Client: The target is cytochrome c oxidase Cbb3 from Leptospira: MDSSTLSIDENQANLLWEQKCAVCHGVDGTPKDSILPKPKKLRGFGIKMGFFFGGDKMREGIFKTIRDGKNLTMPSFKNELSEEEIRALVKRIERF

The starting minibinder is: SELLKVLESPEELRMFKRLGKRLLEAVAQSPDGAARLVQQAKDDDERAFFGSHQSPEALEKLRRMYEAAERQ

In silico complex, binder last:
């Protein structure tokens, strides 16, 4: 339907990923082994199955993690990114 | 058929069958079976697979797809 009414297109989502996420999670969702504490790998069989079977609940979980942070290792972005930007990042992860 | 479009190799199908079996058995034995598998996961693929099937809807879809995959 009307996903173009979201303010974030794929090029903007790619730039956000590179600016805010890739330092820890890697440009393609595969973090370098030298990053500590080790970030979760965000591509591969497991996460692909998570999107396939979990659907919107999976997307909501990732949204909340980006917005609110997780543990002491994943920072919160609620004061830095809009909800539309966070949703665009979730879609970016799903496309890895 | 939708699962087969997402699985990119015979190795991924084997992995789905192996991890799916472990998950369904653990959930049948205990209500926290999926959470224990997440804590015991050996890598990020296992952790993501077991962690993403916590809802009853996801588990039922996985059960149906697992049973269909075993018939092949």
């Amino acid at each position: 339907m009307d996903s173009s009414t979201l303010s974030i297109d794929e090029n903007q989502a790619n730039l956000l990923w590179e600016q805010k996420c890739a330092v820890c999670h890697g440009v393609d969702g595969t973090p370098k082994d030298s990053i500590l504490p080790k970030p979760k790998k965000l591509r591969g069989f497991g996460i692909k199955m998570g999107f396939f079977f979990g659907g919107d609940k999976m997307r909501e979980g990732i949204f909340k993690t980006i917005r609110d942070g997780k543990n002491l290792t994943m920072p919160s972005f609620k004061n830095e990114l809009s909800e539309e930007e966070i949703r665009a990042l979730v879609k970016r992860i799903e496309r890895f | 058929s939708e699962l087969l479009k997402v699985l990119e190799s015979p190795e991924e199908l084997r992995m789905f069958k192996r991890l799916g079996k472990r998950l369904l058995e653990a959930v049948a034995q205990s209500p926290d079976g999926a959470a224990r598998l997440v804590q015991q996961a050996k890598d990020d693929d296992e952790r993501a697979f077991f962690g993403s099937h916590q809802s009853p809807e996801a588990l039922e879809k996985l059960r149906r797809m697992y049973e269909a995959a075993e018939r092949q």

Consultant: All the structures and binding outcomes we discuss are computed predictions, not measurements.

Client: What's the binding verdict on S to L at position 55 of the binder?

Consultant: Indifferent: no real change is predicted. Serine and leucine both rest against the target's K57 from this loop, so the larger side chain finds no new partner. The starting design remains the baseline.

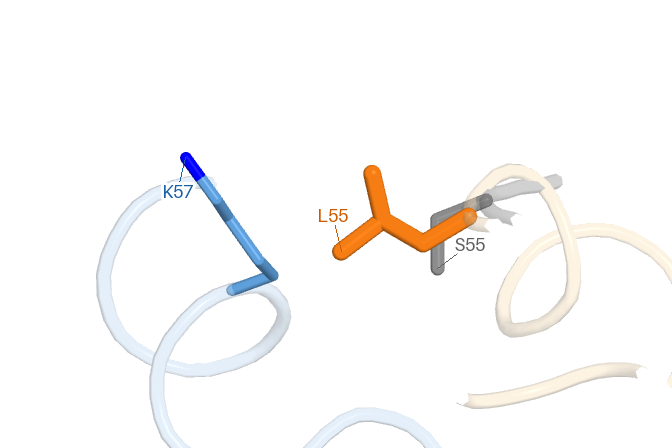
S to L at position 55 beside target K57, with the old side chain gray, the new one orange and target residues blue. These views use one predicted model apiece and draw its polar contacts as dashes; only those that persist from model to model count as bonds in the text.

Client: Is the mutant with L to F at position 3 a stronger binder, a weaker one, or unchanged?

Consultant: Unchanged, by prediction. Like leucine, phenylalanine in this loop touches the target's M49, F52 and F53, while binder S52 loses contact with target G50. Leucine stays.

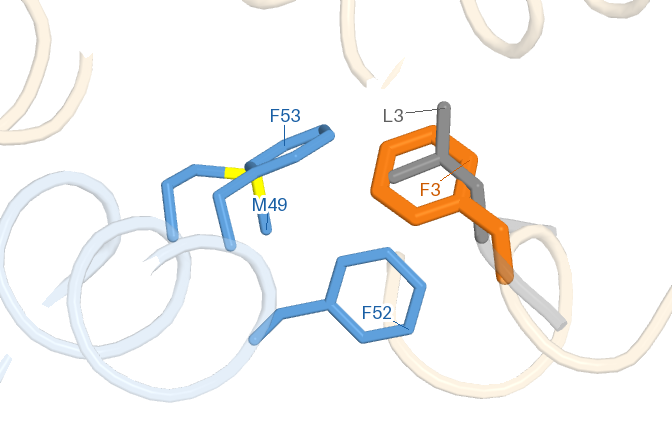
L to F at position 3, with target M49, F52 and F53.

Client: Is complex formation favored or disfavored by V to P at position 6?

Consultant: Favored in the model, making this the new baseline. Proline keeps the loop's backbone hydrogen bond to target K48 and its contact with F52, but gives up valine's packing against K48 and M49. Binder E2 and L3 also shed contacts, so the contacts don't explain the gain. Proline may help by stiffening the loop.

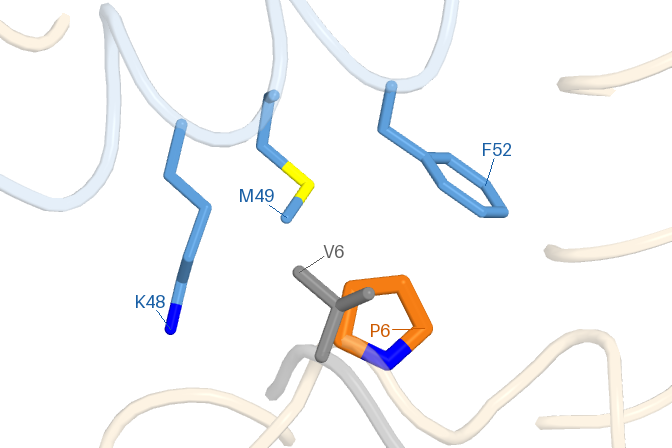
V to P at position 6, with target K48, M49 and F52.

Client: Does A to F at position 48 lose or gain affinity relative to the baseline?

Consultant: It gains predicted affinity. In the baseline, this helix 3 alanine reaches only target G46, whereas phenylalanine also meets K40, L42, I47 and M58. Covering that largely nonpolar patch probably outweighs the loss of binder D45's hydrogen bond to the backbone of target F45. The mutation is carried forward.

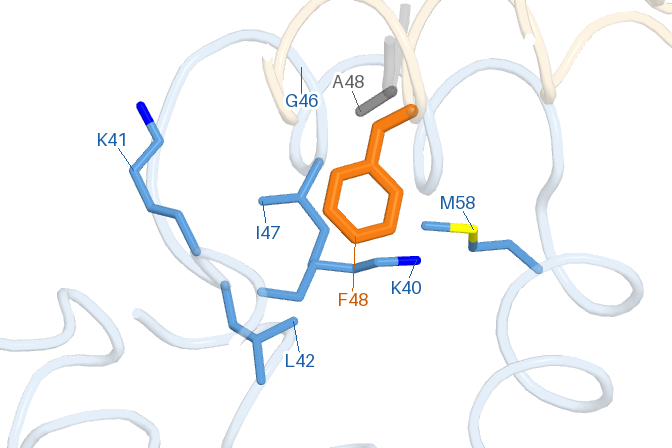
A to F at position 48, with target K40, L42, G46, I47 and M58.

Client: What's the verdict on M to I at position 15?

Consultant: Indifferent: modeled binding is about the same. Isoleucine takes over methionine's contact from helix 1 to target F45, although binder L19 no longer touches that ring. The baseline keeps methionine.

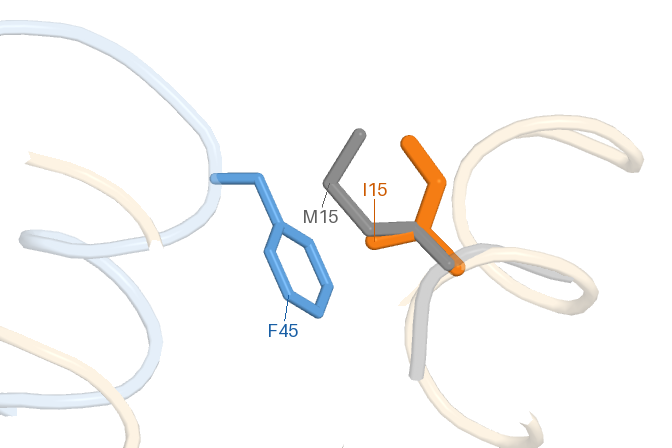
M to I at position 15, with target F45.

Client: How would you sort F to L at position 48: stronger, weaker, or no change?

Consultant: A weaker binder, by prediction. Leucine still meets the target's G46 and I47 but misses K40, L42 and M58, and binder D44 loses its contact with target K40. A nonpolar side chain alone seems insufficient here without the ring's reach, so phenylalanine stays.

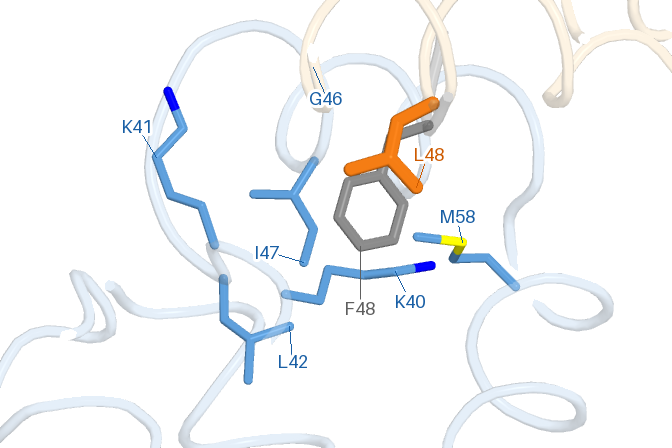
F to L at position 48, with target K40, L42, G46, I47 and M58.

Client: Does M to K at position 65 favor or disfavor the complex?

Consultant: It strongly disfavors it in the model. Lysine lies against the target's F52 and F53 from helix 4, as methionine does, and binder P6 even gains contacts with target K48 and M49. The likely cost is partly burying a charge where methionine offers a nonpolar surface. The mutation is dropped.

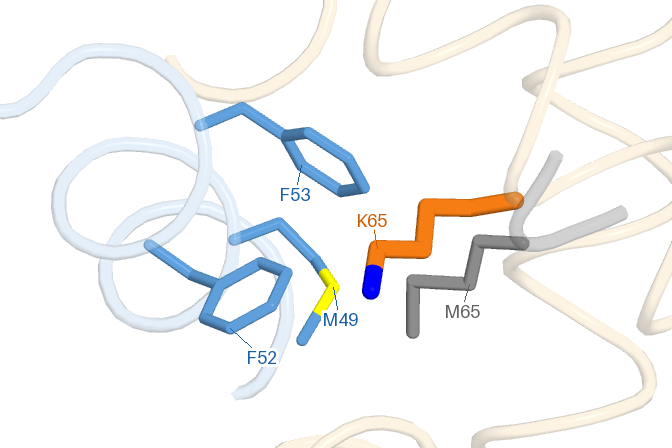
M to K at position 65, with target M49, F52 and F53.

Client: Is affinity lost or gained with E to F at position 12?

Consultant: Predicted affinity is lost. Glutamate in helix 1 touches target F45 and forms a salt bridge with K48. Phenylalanine touches both, plus target G44, but cannot pair with the charge. Target K48 also loses its bonds to binder P6 and E8, and binder F48 loses target L42. That wider disturbance may be the cause. Glutamate stays.

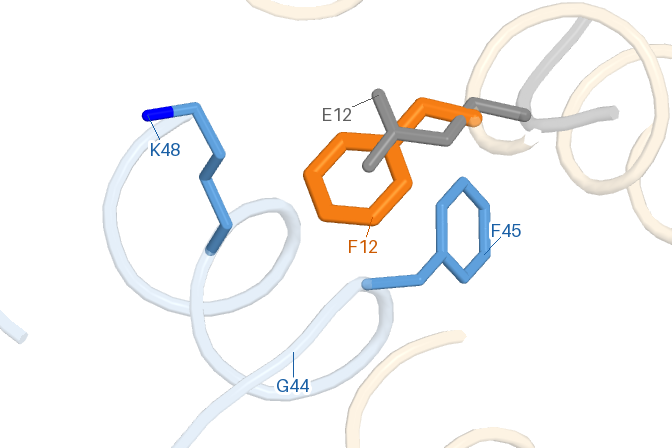
E to F at position 12, with target G44, F45 and K48.

Client: What's the binding verdict on M to V at position 15?

Consultant: Indifferent: no real change is expected, and the baseline stands. Like isoleucine, valine holds the contact with target F45 while binder L19 loses it. This position appears to accept several nonpolar shapes.

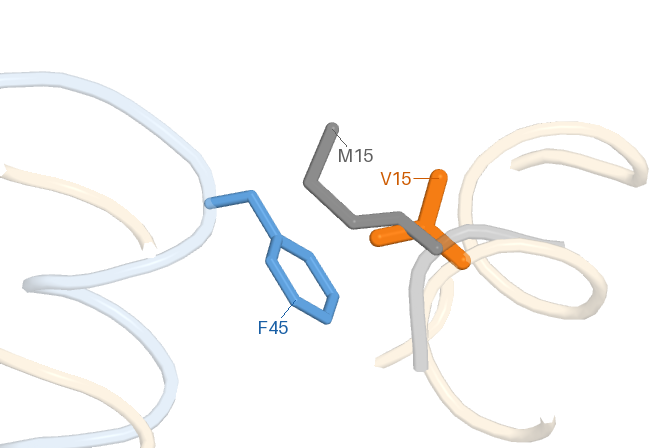
M to V at position 15, with target F45.

Client: Stronger, weaker, or no change for L to V at position 19?

Consultant: No change in computed binding. The shorter valine still reaches target F45 from helix 1, suggesting that leucine's extra carbon adds little. The baseline keeps leucine.

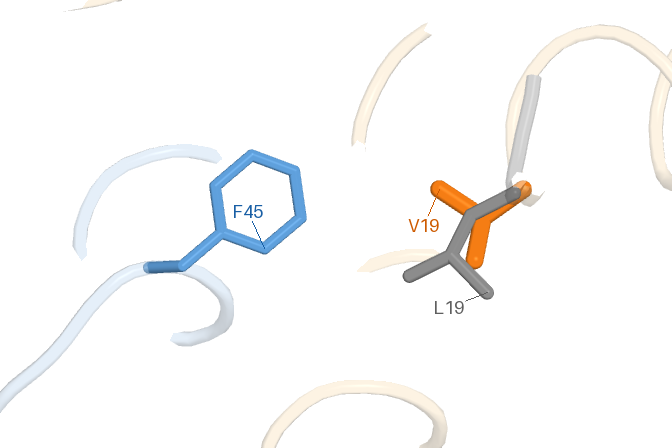
L to V at position 19, with target F45.

Client: Is complex formation favored or disfavored by H to L at position 53?

Consultant: Favored, the prediction says, and this mutant becomes the baseline. The binder's loop residue sits against target F53 before and after, so no new partner accounts for the gain. Plausibly, nonpolar leucine suits that ring better than the more polar histidine does.

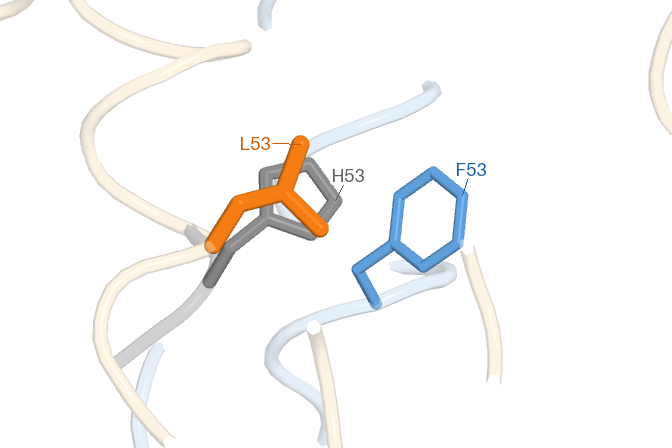
H to L at binder position 53, with target F53.

Client: Does L to F at position 62 lose or gain affinity against that baseline?

Consultant: Neither gain nor loss is predicted. Both side chains lean on target F53 from helix 4, and the aromatic ring picks up nothing further. Leucine is retained.

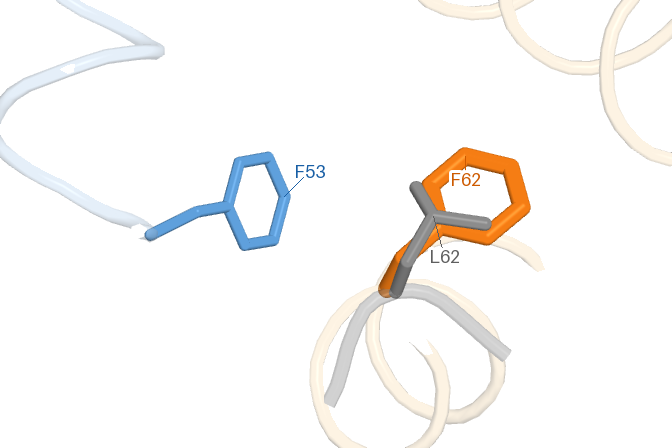
L to F at position 62, with target F53.

Client: What's the verdict on E to D at position 12?

Consultant: Indifferent: modeled binding holds level. Aspartate is shorter, yet preserves both the contact with target F45 and the salt bridge to K48. The baseline is unchanged.

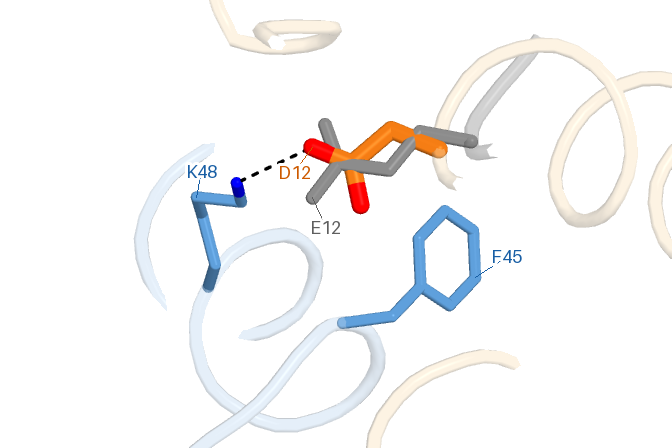
E to D at position 12, with target F45 and K48.

Client: Where does R to E at position 47 belong: stronger, weaker, or no change?

Consultant: No change is predicted. Arginine in helix 3 has no lasting contact with the target, while glutamate forms a salt bridge to its K40. Water may compete for those charges enough to cancel the benefit. Arginine stays.

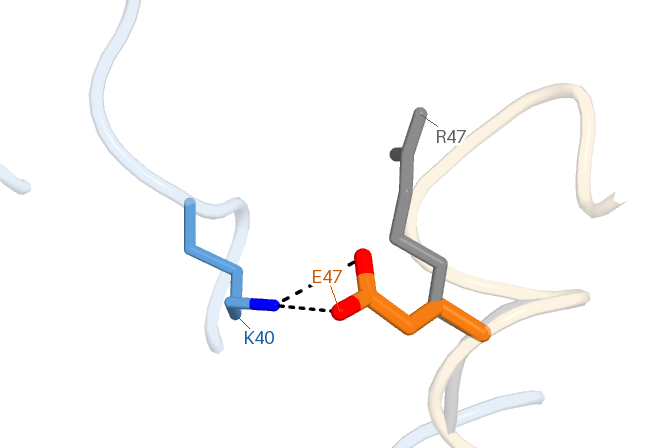
R to E at position 47, with target K40.

Client: Does R to N at position 71 favor or disfavor the complex?

Consultant: Neither; formation is unaffected in the model. That fits a helix 4 position where neither side chain consistently engages the target. The mutation isn't adopted.

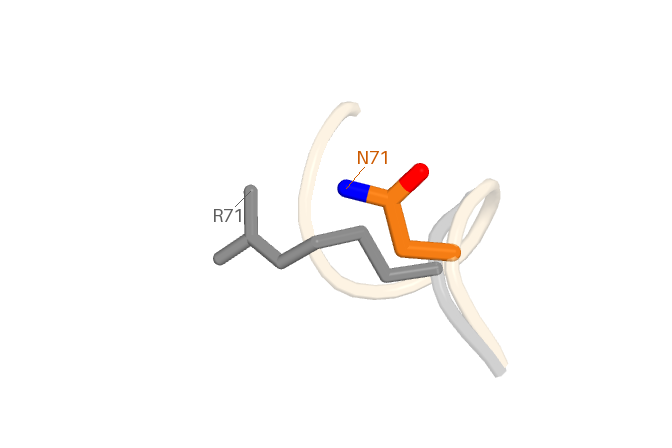
R to N at position 71, with no target residue near enough to show.

Client: Is affinity lost or gained with E to Q at position 12?

Consultant: Neither, by prediction, so glutamate remains. Glutamine keeps the contact with target F45 but loses the salt bridge to K48. That bridge therefore looks dispensable, which suggests phenylalanine's penalty here comes from its bulk or its effect on neighboring bonds.

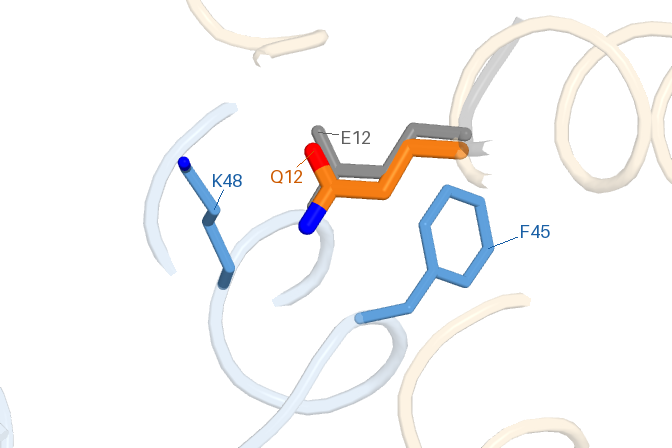
E to Q at position 12, with target F45 and K48.

Client: What's the binding verdict on P to S at position 6?

Consultant: Unfavorable: weaker binding is predicted. The backbone hydrogen bond to target K48 survives, but the contact with F52 goes, and a new one between binder L7 and target F45 doesn't compensate. Serine is polar and, like valine, lacks proline's constraining ring, so both packing and rigidity may matter. Proline stays.

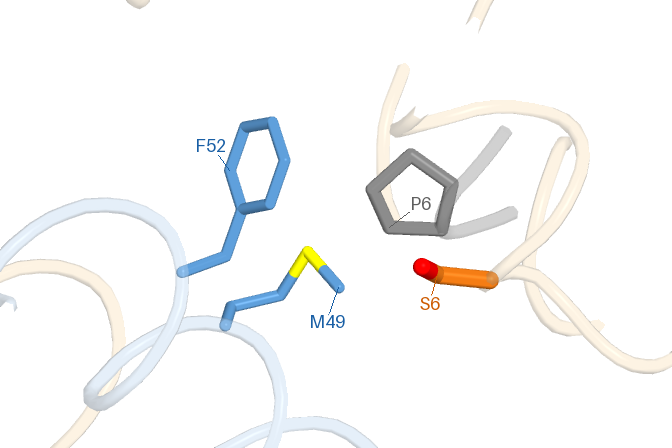
P to S at position 6, with target M49 and F52.

Client: Is K to R at position 61 stronger, weaker, or no change?

Consultant: No change in expected binding. Lysine in helix 4 hydrogen bonds to the backbone of target F52 and lies against F52 and F53. Arginine adds a bond to the backbone of target F53 but gives up the packing against F52, apparently an even trade. Lysine is kept.

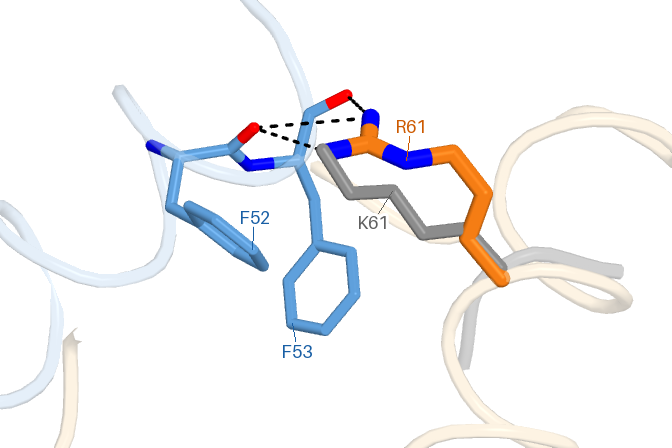
K to R at position 61, with target F52 and F53.

Client: Which design comes out best overall?

Consultant: The one combining V to P at position 6, A to F at position 48 and H to L at position 53. It is predicted to bind far better than the start, and its interface is modeled with confidence: SELLKPLESPEELRMFKRLGKRLLEAVAQSPDGAARLVQQAKDDDERFFFGSLQSPEALEKLRRMYEAAERQ

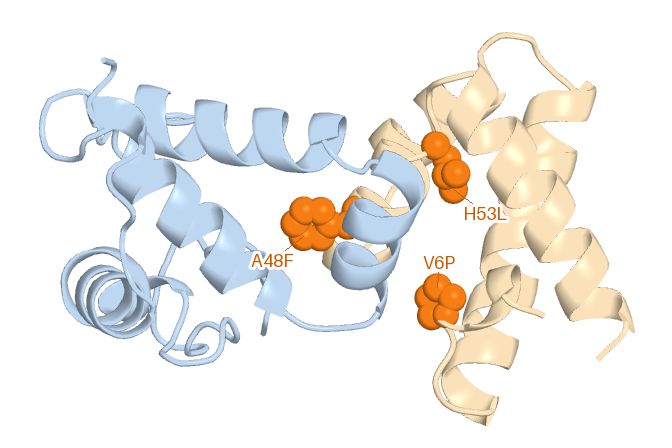
The final complex, with the target pale blue, the binder pale orange and side chains that differ from the start as orange spheres.

Client: So what does this target want from a binder?

Consultant: The predictions favor nonpolar cover for the target's F45, M49, F52 and F53, and for the patch around its L42, I47 and M58. On the binder, that means a large aromatic ring at 48, leucine at 53, methionine at 65 and proline at 6. Binder L7, F16 and F49 add to the cover, while E8, D44 and D45 bond with the target's K48 or K41, though no mutant tests those binder positions.

Binder positions 15, 19 and 62 tolerate the nonpolar alternatives tried, 61 takes lysine or arginine, and 12 accepts glutamate, aspartate or glutamine. Adding a salt bridge at 47 or removing one at 12 makes little predicted difference. The predictions argue against shrinking 48 to leucine, placing serine at 6 or phenylalanine at 12, and above all putting lysine's charge at 65, against the target's aromatic rings.